Side-chain replacements in a nanobody against a HypC-family chaperone

The target was a bacterial hydrogenase formation chaperone of the HypC/HybG/HupF family, a group of small proteins that help assemble nickel-iron hydrogenases.

Target sequence: MCLGIPGKVLEIREQDALPMGKVEFGGIAKEVCLAYVPEAQVGDYVLVHVGFAISRIDEEEAREIFSYIEQIGQLGELEDAEPPLPEADAASLEAAP

Starting nanobody (VHH, 126 residues): QVQLVESGGGSVQAGGSLRLSCAASGNILDFRAVGWFRQAPGKEREGVAALVIDIDKAYYADSVKGRFTVSLDNAKNTVYLQMNSLKPEDTALYYCAAIDRDSEDGNPKLSDFDYWGQGTQVTVSA

Backbone model:
């Protein structure tokens, strides 16, 4: 039951007439159409479904949704063998934007 | 298999108008978006207009904004591109393309358009 995957907008540009965003999902960035959320800005979190952002969400909402998706994946599908996120260096944690 | 067929191209003088049609073999409401692209000889293909189906909202490149209009006729399963105030710079092969609504890969996908027509030529003479 995944309505969308939360991601962070890194860039926004027009491409081929469409409003596009480069959106980061757990360290991987993908191009996503932002037509449904014209208010989105760089640094915002969005919920993405099938190549389109469907709503803007805040960081806490993104974290909660991501945690829920992980729980469902672990309970329902015996895990896709997702390794834990790499631990950040102390300097990265302290200085990360 | 989804097929897109463009029609309505031709030759006009600058300032003239043309209406292109994009007829789909499948249900056009099953697309996420339908876009119009063009490619002039020796140039990269560029998108000029798009219609996002769910929200019925059209988007235009700056070079055609105010002159081109996209519309949808559900009954005819056709998307149109009305081109007004045509300029010689609009001369190109025009393509219709579509993004499938129901493509689910499990990961967010950068949309390349899934289906393409063969193109219809538009020539605008000075």
């Amino acid at each position: 039951m995944c309505l969308g995957i939360p991601g962070k907008v890194l860039e926004i540009r027009e491409q081929d007439a469409l409003p596009m965003g480069k959106v980061e999902f757990g360290g991987i960035a993908k191009e996503v159409c932002l037509a449904y959320v014209p208010e989105a800005q760089v640094g915002d979190y969005v919920l993405v479904h099938v190549g389109f952002a469907i709503s803007r969400i805040d960081e806490e909402e993104a974290r909660e949704i991501f945690s829920y998706i992980e729980q469902i994946g672990q309970l329902g599908e015996l895990e896709d063998a997702e390794p834990p996120l790499p631990e950040a260096d102390a300097a990265s944690l302290e200085a990360a934007p | 298999q989804v097929q897109l067929v463009e029609s309505g191209g031709g030759s006009v003088q600058a300032g003239g108008s043309l209406r292109l049609s994009c007829a789909a073999s499948g249900n056009i409401l099953d697309f996420r978006a339908v876009g119009w692209f063009r490619q002039a000889p020796g140039k990269e293909r560029e998108g000029v207009a798009a219609l996002v189906i769910d929200i019925d909202k059209a988007y235009y490149a700056d070079s055609v904004k105010g002159r081109f209009t996209v519309s949808l006729d559900n009954a005819k399963n056709t998307v149109y591109l009305q081109m007004n105030s045509l300029k010689p710079e609009d001369t190109a092969l025009y393509y219709c393309a579509a993004i499938d609504r129901d493509s689910e890969d499990g990961n967010p996908k950068l949309s390349d358009f899934d289906y393409w027509g063969q193109g219809t030529q538009v020539t605008v003479s000075a």

The site on the target comprised strand residues E14, L18, P19, M20, E31, C33 and F52, and loop residues D16, A17, A35, Y36, P38, V50 and G51. It was largely nonpolar, with a few acidic side chains. Residues are numbered sequentially along each chain, without an antibody numbering scheme. All structures and binding effects described here were computed, and none were measured. Each trial modified the best design so far, called the parent sequence, and was compared with it.

Trial 1. D54N replaced a CDR2 aspartate that hydrogen-bonded to target Y36 and packed against it. Judged against the parent sequence, the variant's predicted hold on the target was looser, and it was dropped. No reliable bound arrangement emerged, so its contacts could not be read. Asparagine has nearly the shape of aspartate but no charge, which suggested that the carboxylate mattered, perhaps as the stronger hydrogen-bond acceptor.

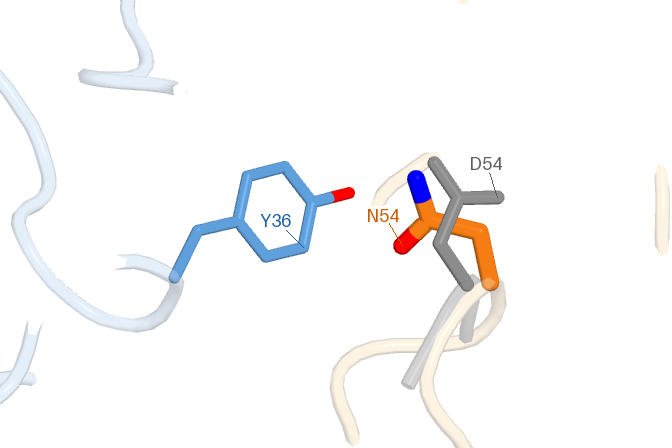
D54N overlaid on the parent's pose beside target Y36, with the old side chain gray, the new one orange and target residues blue. In every panel, a dashed line is a polar contact in that particular model; only those that persist from model to model count as bonds in the text.

Trial 2. V52F enlarged a CDR2 valine that lay against target A35 and Y36. With it introduced, the computed verdict for binding was improvement, and the variant became the parent sequence. The phenylalanine kept both partners and also reached target L18 and F52. The binder shifted, and its A50 and I55 stopped packing against target L18 and A35, respectively. The ring probably filled a nonpolar space that valine was too small to span.

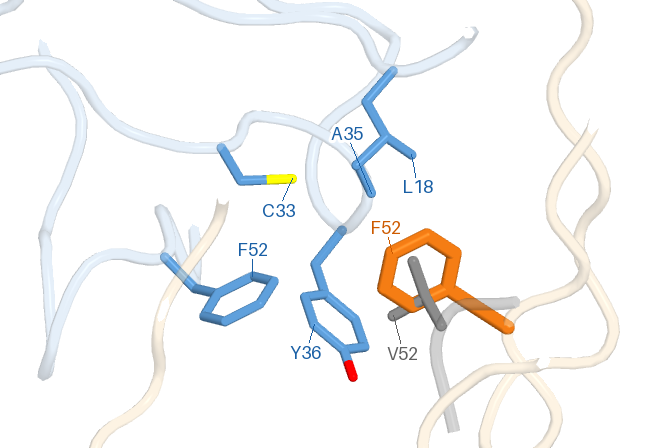
Binder V52F with target L18, C33, A35, Y36 and F52.

Trial 3. A33I changed a CDR1 alanine that had no consistent contact with the target. Once it was in the sequence, predicted affinity was higher, and the replacement was carried forward. The isoleucine only grazed target F52, while binder D62 came to rest against target E14. These contacts explained little, though the larger side chain may have extended the nonpolar surface facing target F52.

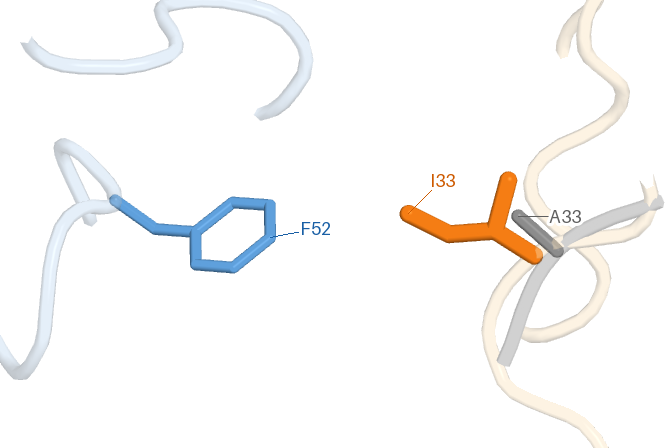
A33I with target F52.

Trial 4. F113Y added a hydroxyl to a CDR3 phenylalanine that had touched target L18 in the starting design but no longer made steady contact. As a result of the replacement, modelled affinity roughly held, and the parent sequence stayed. The tyrosine also remained off the target. The binder repositioned: its L110 gained target F52, its P108 lost target L18 and C33, and its D62 lost target E14. These changes may have offset one another.

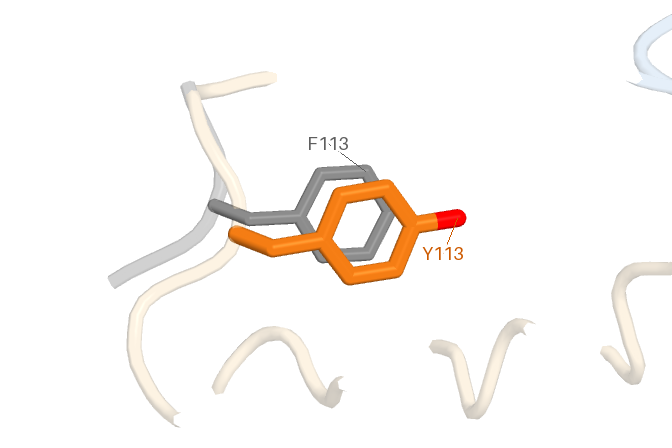
F113Y, with no target residue near enough to draw.

Trial 5. P108I replaced a CDR3 proline that packed against target L18, C33 and F52. The change seemed to do little to predicted binding and was not kept. Of those partners, isoleucine retained only target F52, suggesting that the other two contacts contributed little from this position.

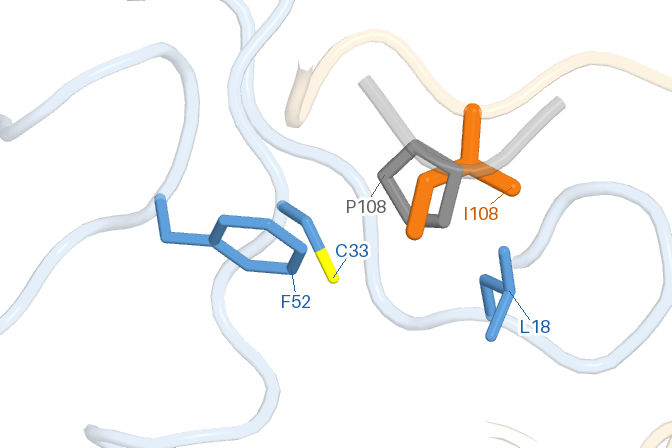
P108I with target L18, C33 and F52.

Trial 6. Y59R replaced a CDR2 tyrosine that rested on target P19 and A35 and hydrogen-bonded to the backbone of A35. The model suggested that this left affinity far lower than before, and the tyrosine stayed. The variant could not be placed on the target with confidence. Arginine can donate hydrogen bonds, but a flexible, charged chain was probably a poor substitute for a ring that covered nonpolar surface while holding its hydroxyl in position.

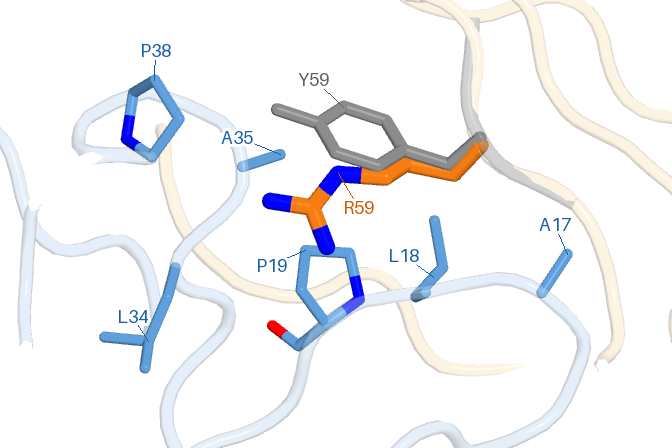
Y59R overlaid on the parent's pose, with target A17, L18, P19, L34, A35 and P38.

Trial 7. P108L returned to the CDR3 proline lying against target L18, C33 and F52. Relative to the parent sequence, the predicted hold was neither appreciably firmer nor looser, so proline remained. Leucine preserved all three contacts. Binder G106 gained a backbone-to-backbone hydrogen bond with target V50, and binder D62 lost its contact with target E14. Taken with trial 5, this suggested that position 108 accepted several nonpolar shapes.

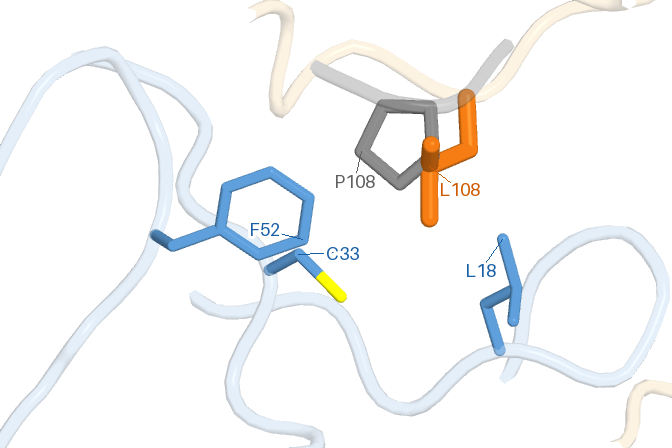
P108L with target L18, C33 and F52.

Trial 8. G106K placed a long, positive side chain at a CDR3 glycine that brushed target V50, G51 and F52. The computed verdict for binding was essentially no change, and the replacement was set aside. Lysine made only glancing contact with target V50 and F52. Those nonpolar neighbours offered no partner for its charge, which presumably stayed in solvent.

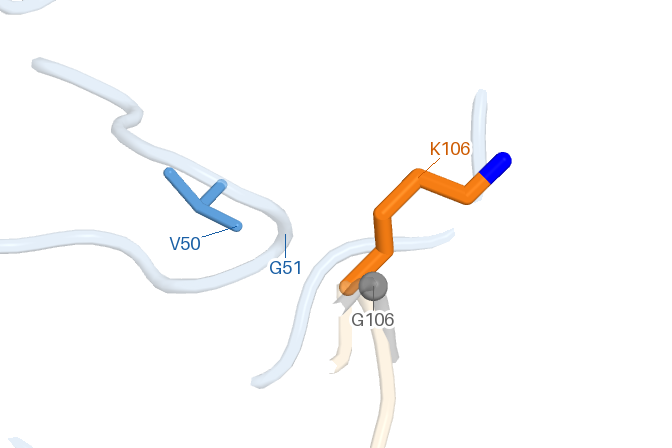
G106K with target V50 and G51.

Trial 9. R32N/I55F/D102T altered all three CDRs. Binder R32 in CDR1 had lightly touched target Y36 and F52, I55 in CDR2 had packed against target Y36, and D102 in CDR3 had no steady contact. Once the set was in the sequence, predicted affinity was far lower, and none of it was kept. No dependable binding arrangement was found. Disturbing two neighbours of target Y36 was a plausible cause, but no single replacement could be blamed.

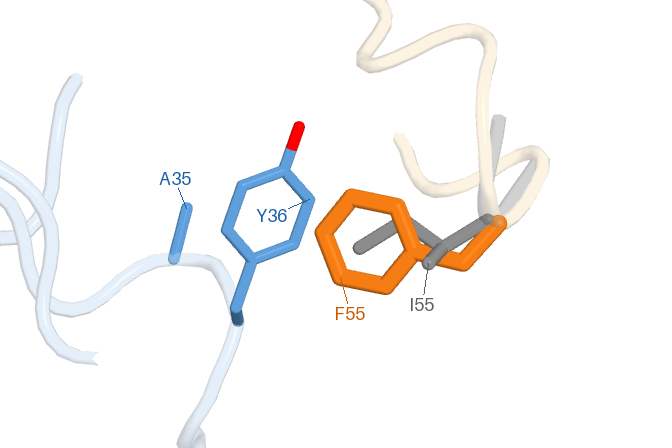
I55F overlaid on the parent's pose, with target A35 and Y36.

Trial 10. A50P replaced a CDR2 alanine in marginal contact with target A17 and L18. As a result, modelled affinity decreased, and alanine was retained. Proline actually packed more fully against both residues, although binder D62 lost target E14, as it had in trials 4 and 7 without evident cost. The contacts did not account for the decline. Proline restricts the backbone and lacks an amide hydrogen, so it may have strained the strand leading into CDR2.

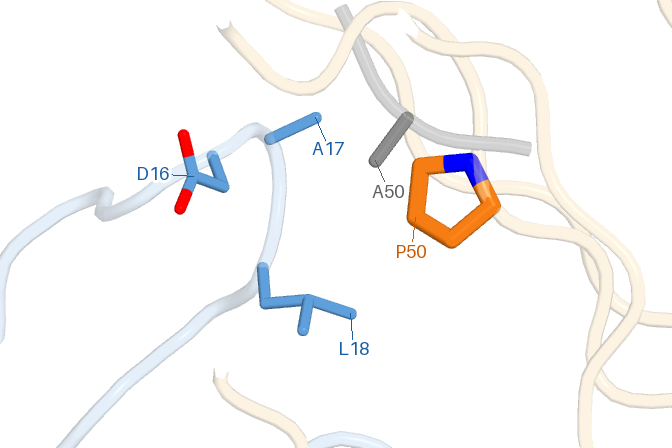
A50P with target D16, A17 and L18.

Trial 11. D54T put a short, branched, hydroxyl-bearing side chain in place of the CDR2 aspartate bonded to target Y36. The change seemed to hurt predicted binding and was discarded. Threonine barely reached target Y36 and made no hydrogen bond to it, and the contact between binder D62 and target E14 disappeared. As with asparagine, a neutral polar group apparently could not stand in for the carboxylate.

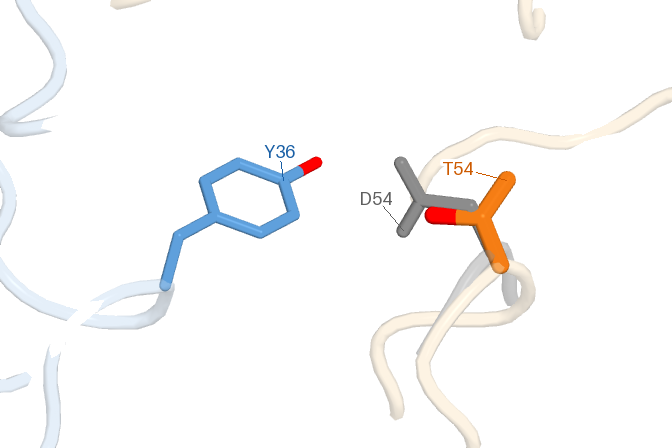
D54T with target Y36.

Trial 12. K57R/I99L/G106F combined one CDR2 replacement with two in CDR3. Binder K57 and I99 had no steady target contacts, and G106 skimmed target V50, G51 and F52. The model suggested that the set left affinity higher than before, and this variant became the parent sequence. R57 hydrogen-bonded to the backbone of target A35 and packed against target P38, while L99 and F106 both met target F52. The binder shifted so that its R32 packed against target Y36, its P108 exchanged target L18 and F52 for M20, and its D62 left target E14. Fuller burial of target F52 and the added backbone bond could both have helped, but their contributions were not separated.

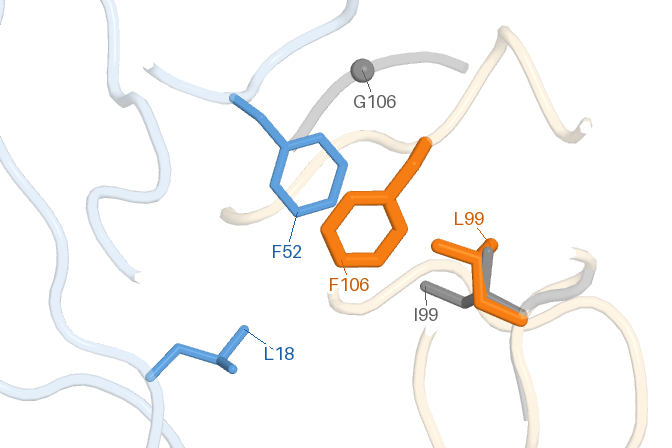
G106F and I99L with target L18 and F52, the old binder overlaid on the new pose.

Trial 13. D105S removed the charge from a CDR3 aspartate with no persistent target contact. Judged against the parent sequence, the variant's predicted grip was about the same, and it was not adopted. Serine just touched target V50, and binder R32 no longer packed against target Y36. Position 105 appeared to be peripheral.

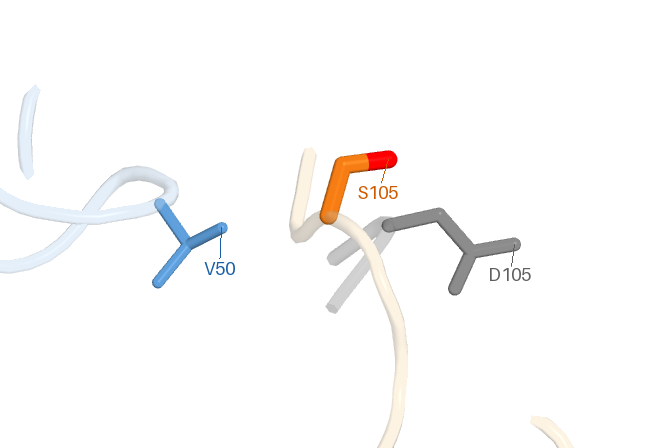
D105S with target V50.

Trial 14. R101L/K109S/L110K redistributed charge along CDR3. Of the three original residues, only K109 made steady contact, lying against target E31. With the set introduced, the computed verdict was little or no change, and the parent sequence stood. S109 formed a backbone hydrogen bond with target Q15, and binder framework residue F37 gained contact with target D16. Binder L101 and K110 stayed clear of the target. The new interactions may have compensated for losing the lysine beside target E31.

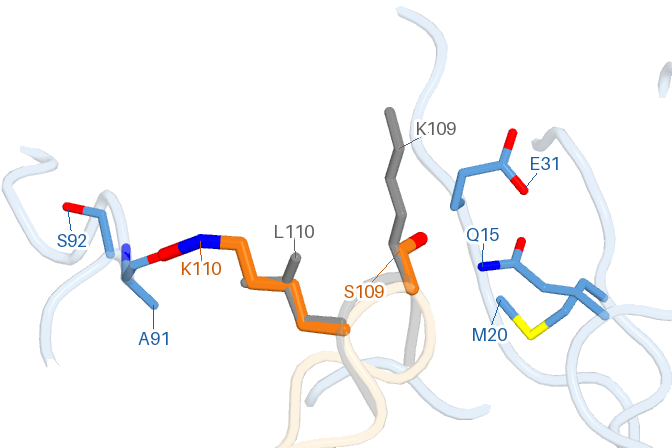
K109S and L110K with target Q15, M20, E31, A91 and S92, the old binder overlaid on the new pose.

Trial 15. D54I substituted a purely nonpolar side chain for the CDR2 aspartate that packed against and hydrogen-bonded to target Y36. Once it was in place, predicted affinity was much lower, and aspartate was kept. Isoleucine made no steady contact with the target. All three replacements at this position were consistent with a preference for the carboxylate, and here the side chain could not hydrogen-bond at all.

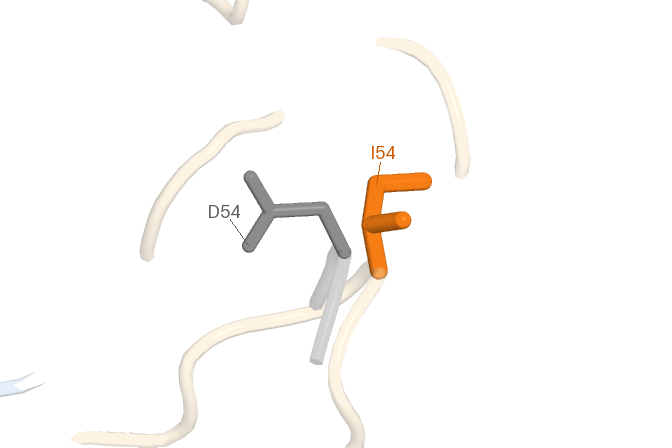
D54I, with the old binder overlaid on the new pose and no target residue near enough to draw.

Trial 16. F31L shrank a CDR1 phenylalanine that had no steady target contact. Modelled affinity stayed about level as a result, and the parent sequence was unchanged. Leucine likewise remained off the target, so the ring was probably not contributing directly to the interface.

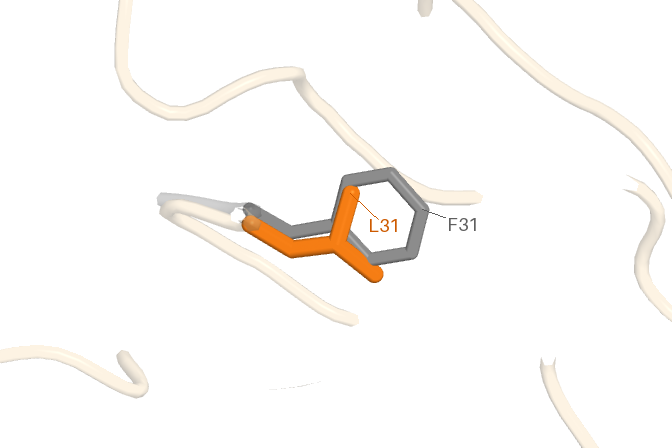
F31L, with no target residue near enough to draw.

The best design overall was the trial 12 variant, carrying A33I/V52F/K57R/I99L/G106F. It was predicted to bind far better than the starting nanobody, although confidence in its modelled interface was only moderate.

Final sequence: QVQLVESGGGSVQAGGSLRLSCAASGNILDFRIVGWFRQAPGKEREGVAALFIDIDRAYYADSVKGRFTVSLDNAKNTVYLQMNSLKPEDTALYYCAALDRDSEDFNPKLSDFDYWGQGTQVTVSA

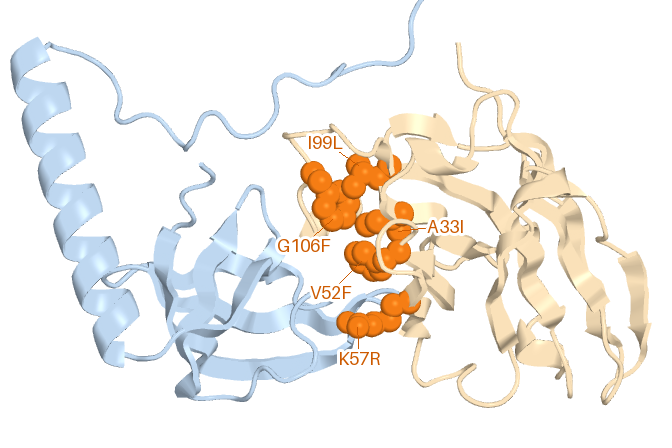
The final complex, with the target pale blue, the binder pale orange and side chains that differ from the start shown as orange spheres.

The predictions favored a binder that covered the target's nonpolar patch and made specific hydrogen bonds around target A35 and Y36. CDR2 appeared to carry much of the interface. It did best with an aromatic ring at binder position 52 spanning target L18, A35, Y36 and F52, aspartate at 54 bonded to target Y36, and tyrosine at 59 resting on target P19 and bonded to the A35 backbone. Binder R32 and I55 also flanked target Y36.

Larger nonpolar side chains around target F52 were favored as well. Isoleucine at binder position 33 helped on its own in the model, whereas L99 and F106 were supported only as a set with R57, which bonded to the target A35 backbone. Binder position 108 tolerated proline, leucine or isoleucine. Binder G47 and S111 hydrogen-bonded to target D16 in the final model but were never varied, and the replacements tried at binder positions 31, 105 and 113 made little predicted difference.

The predictions argued against asparagine, threonine or isoleucine at binder position 54, arginine at 59, proline at 50 despite its closer packing, and the R32N/I55F/D102T combination.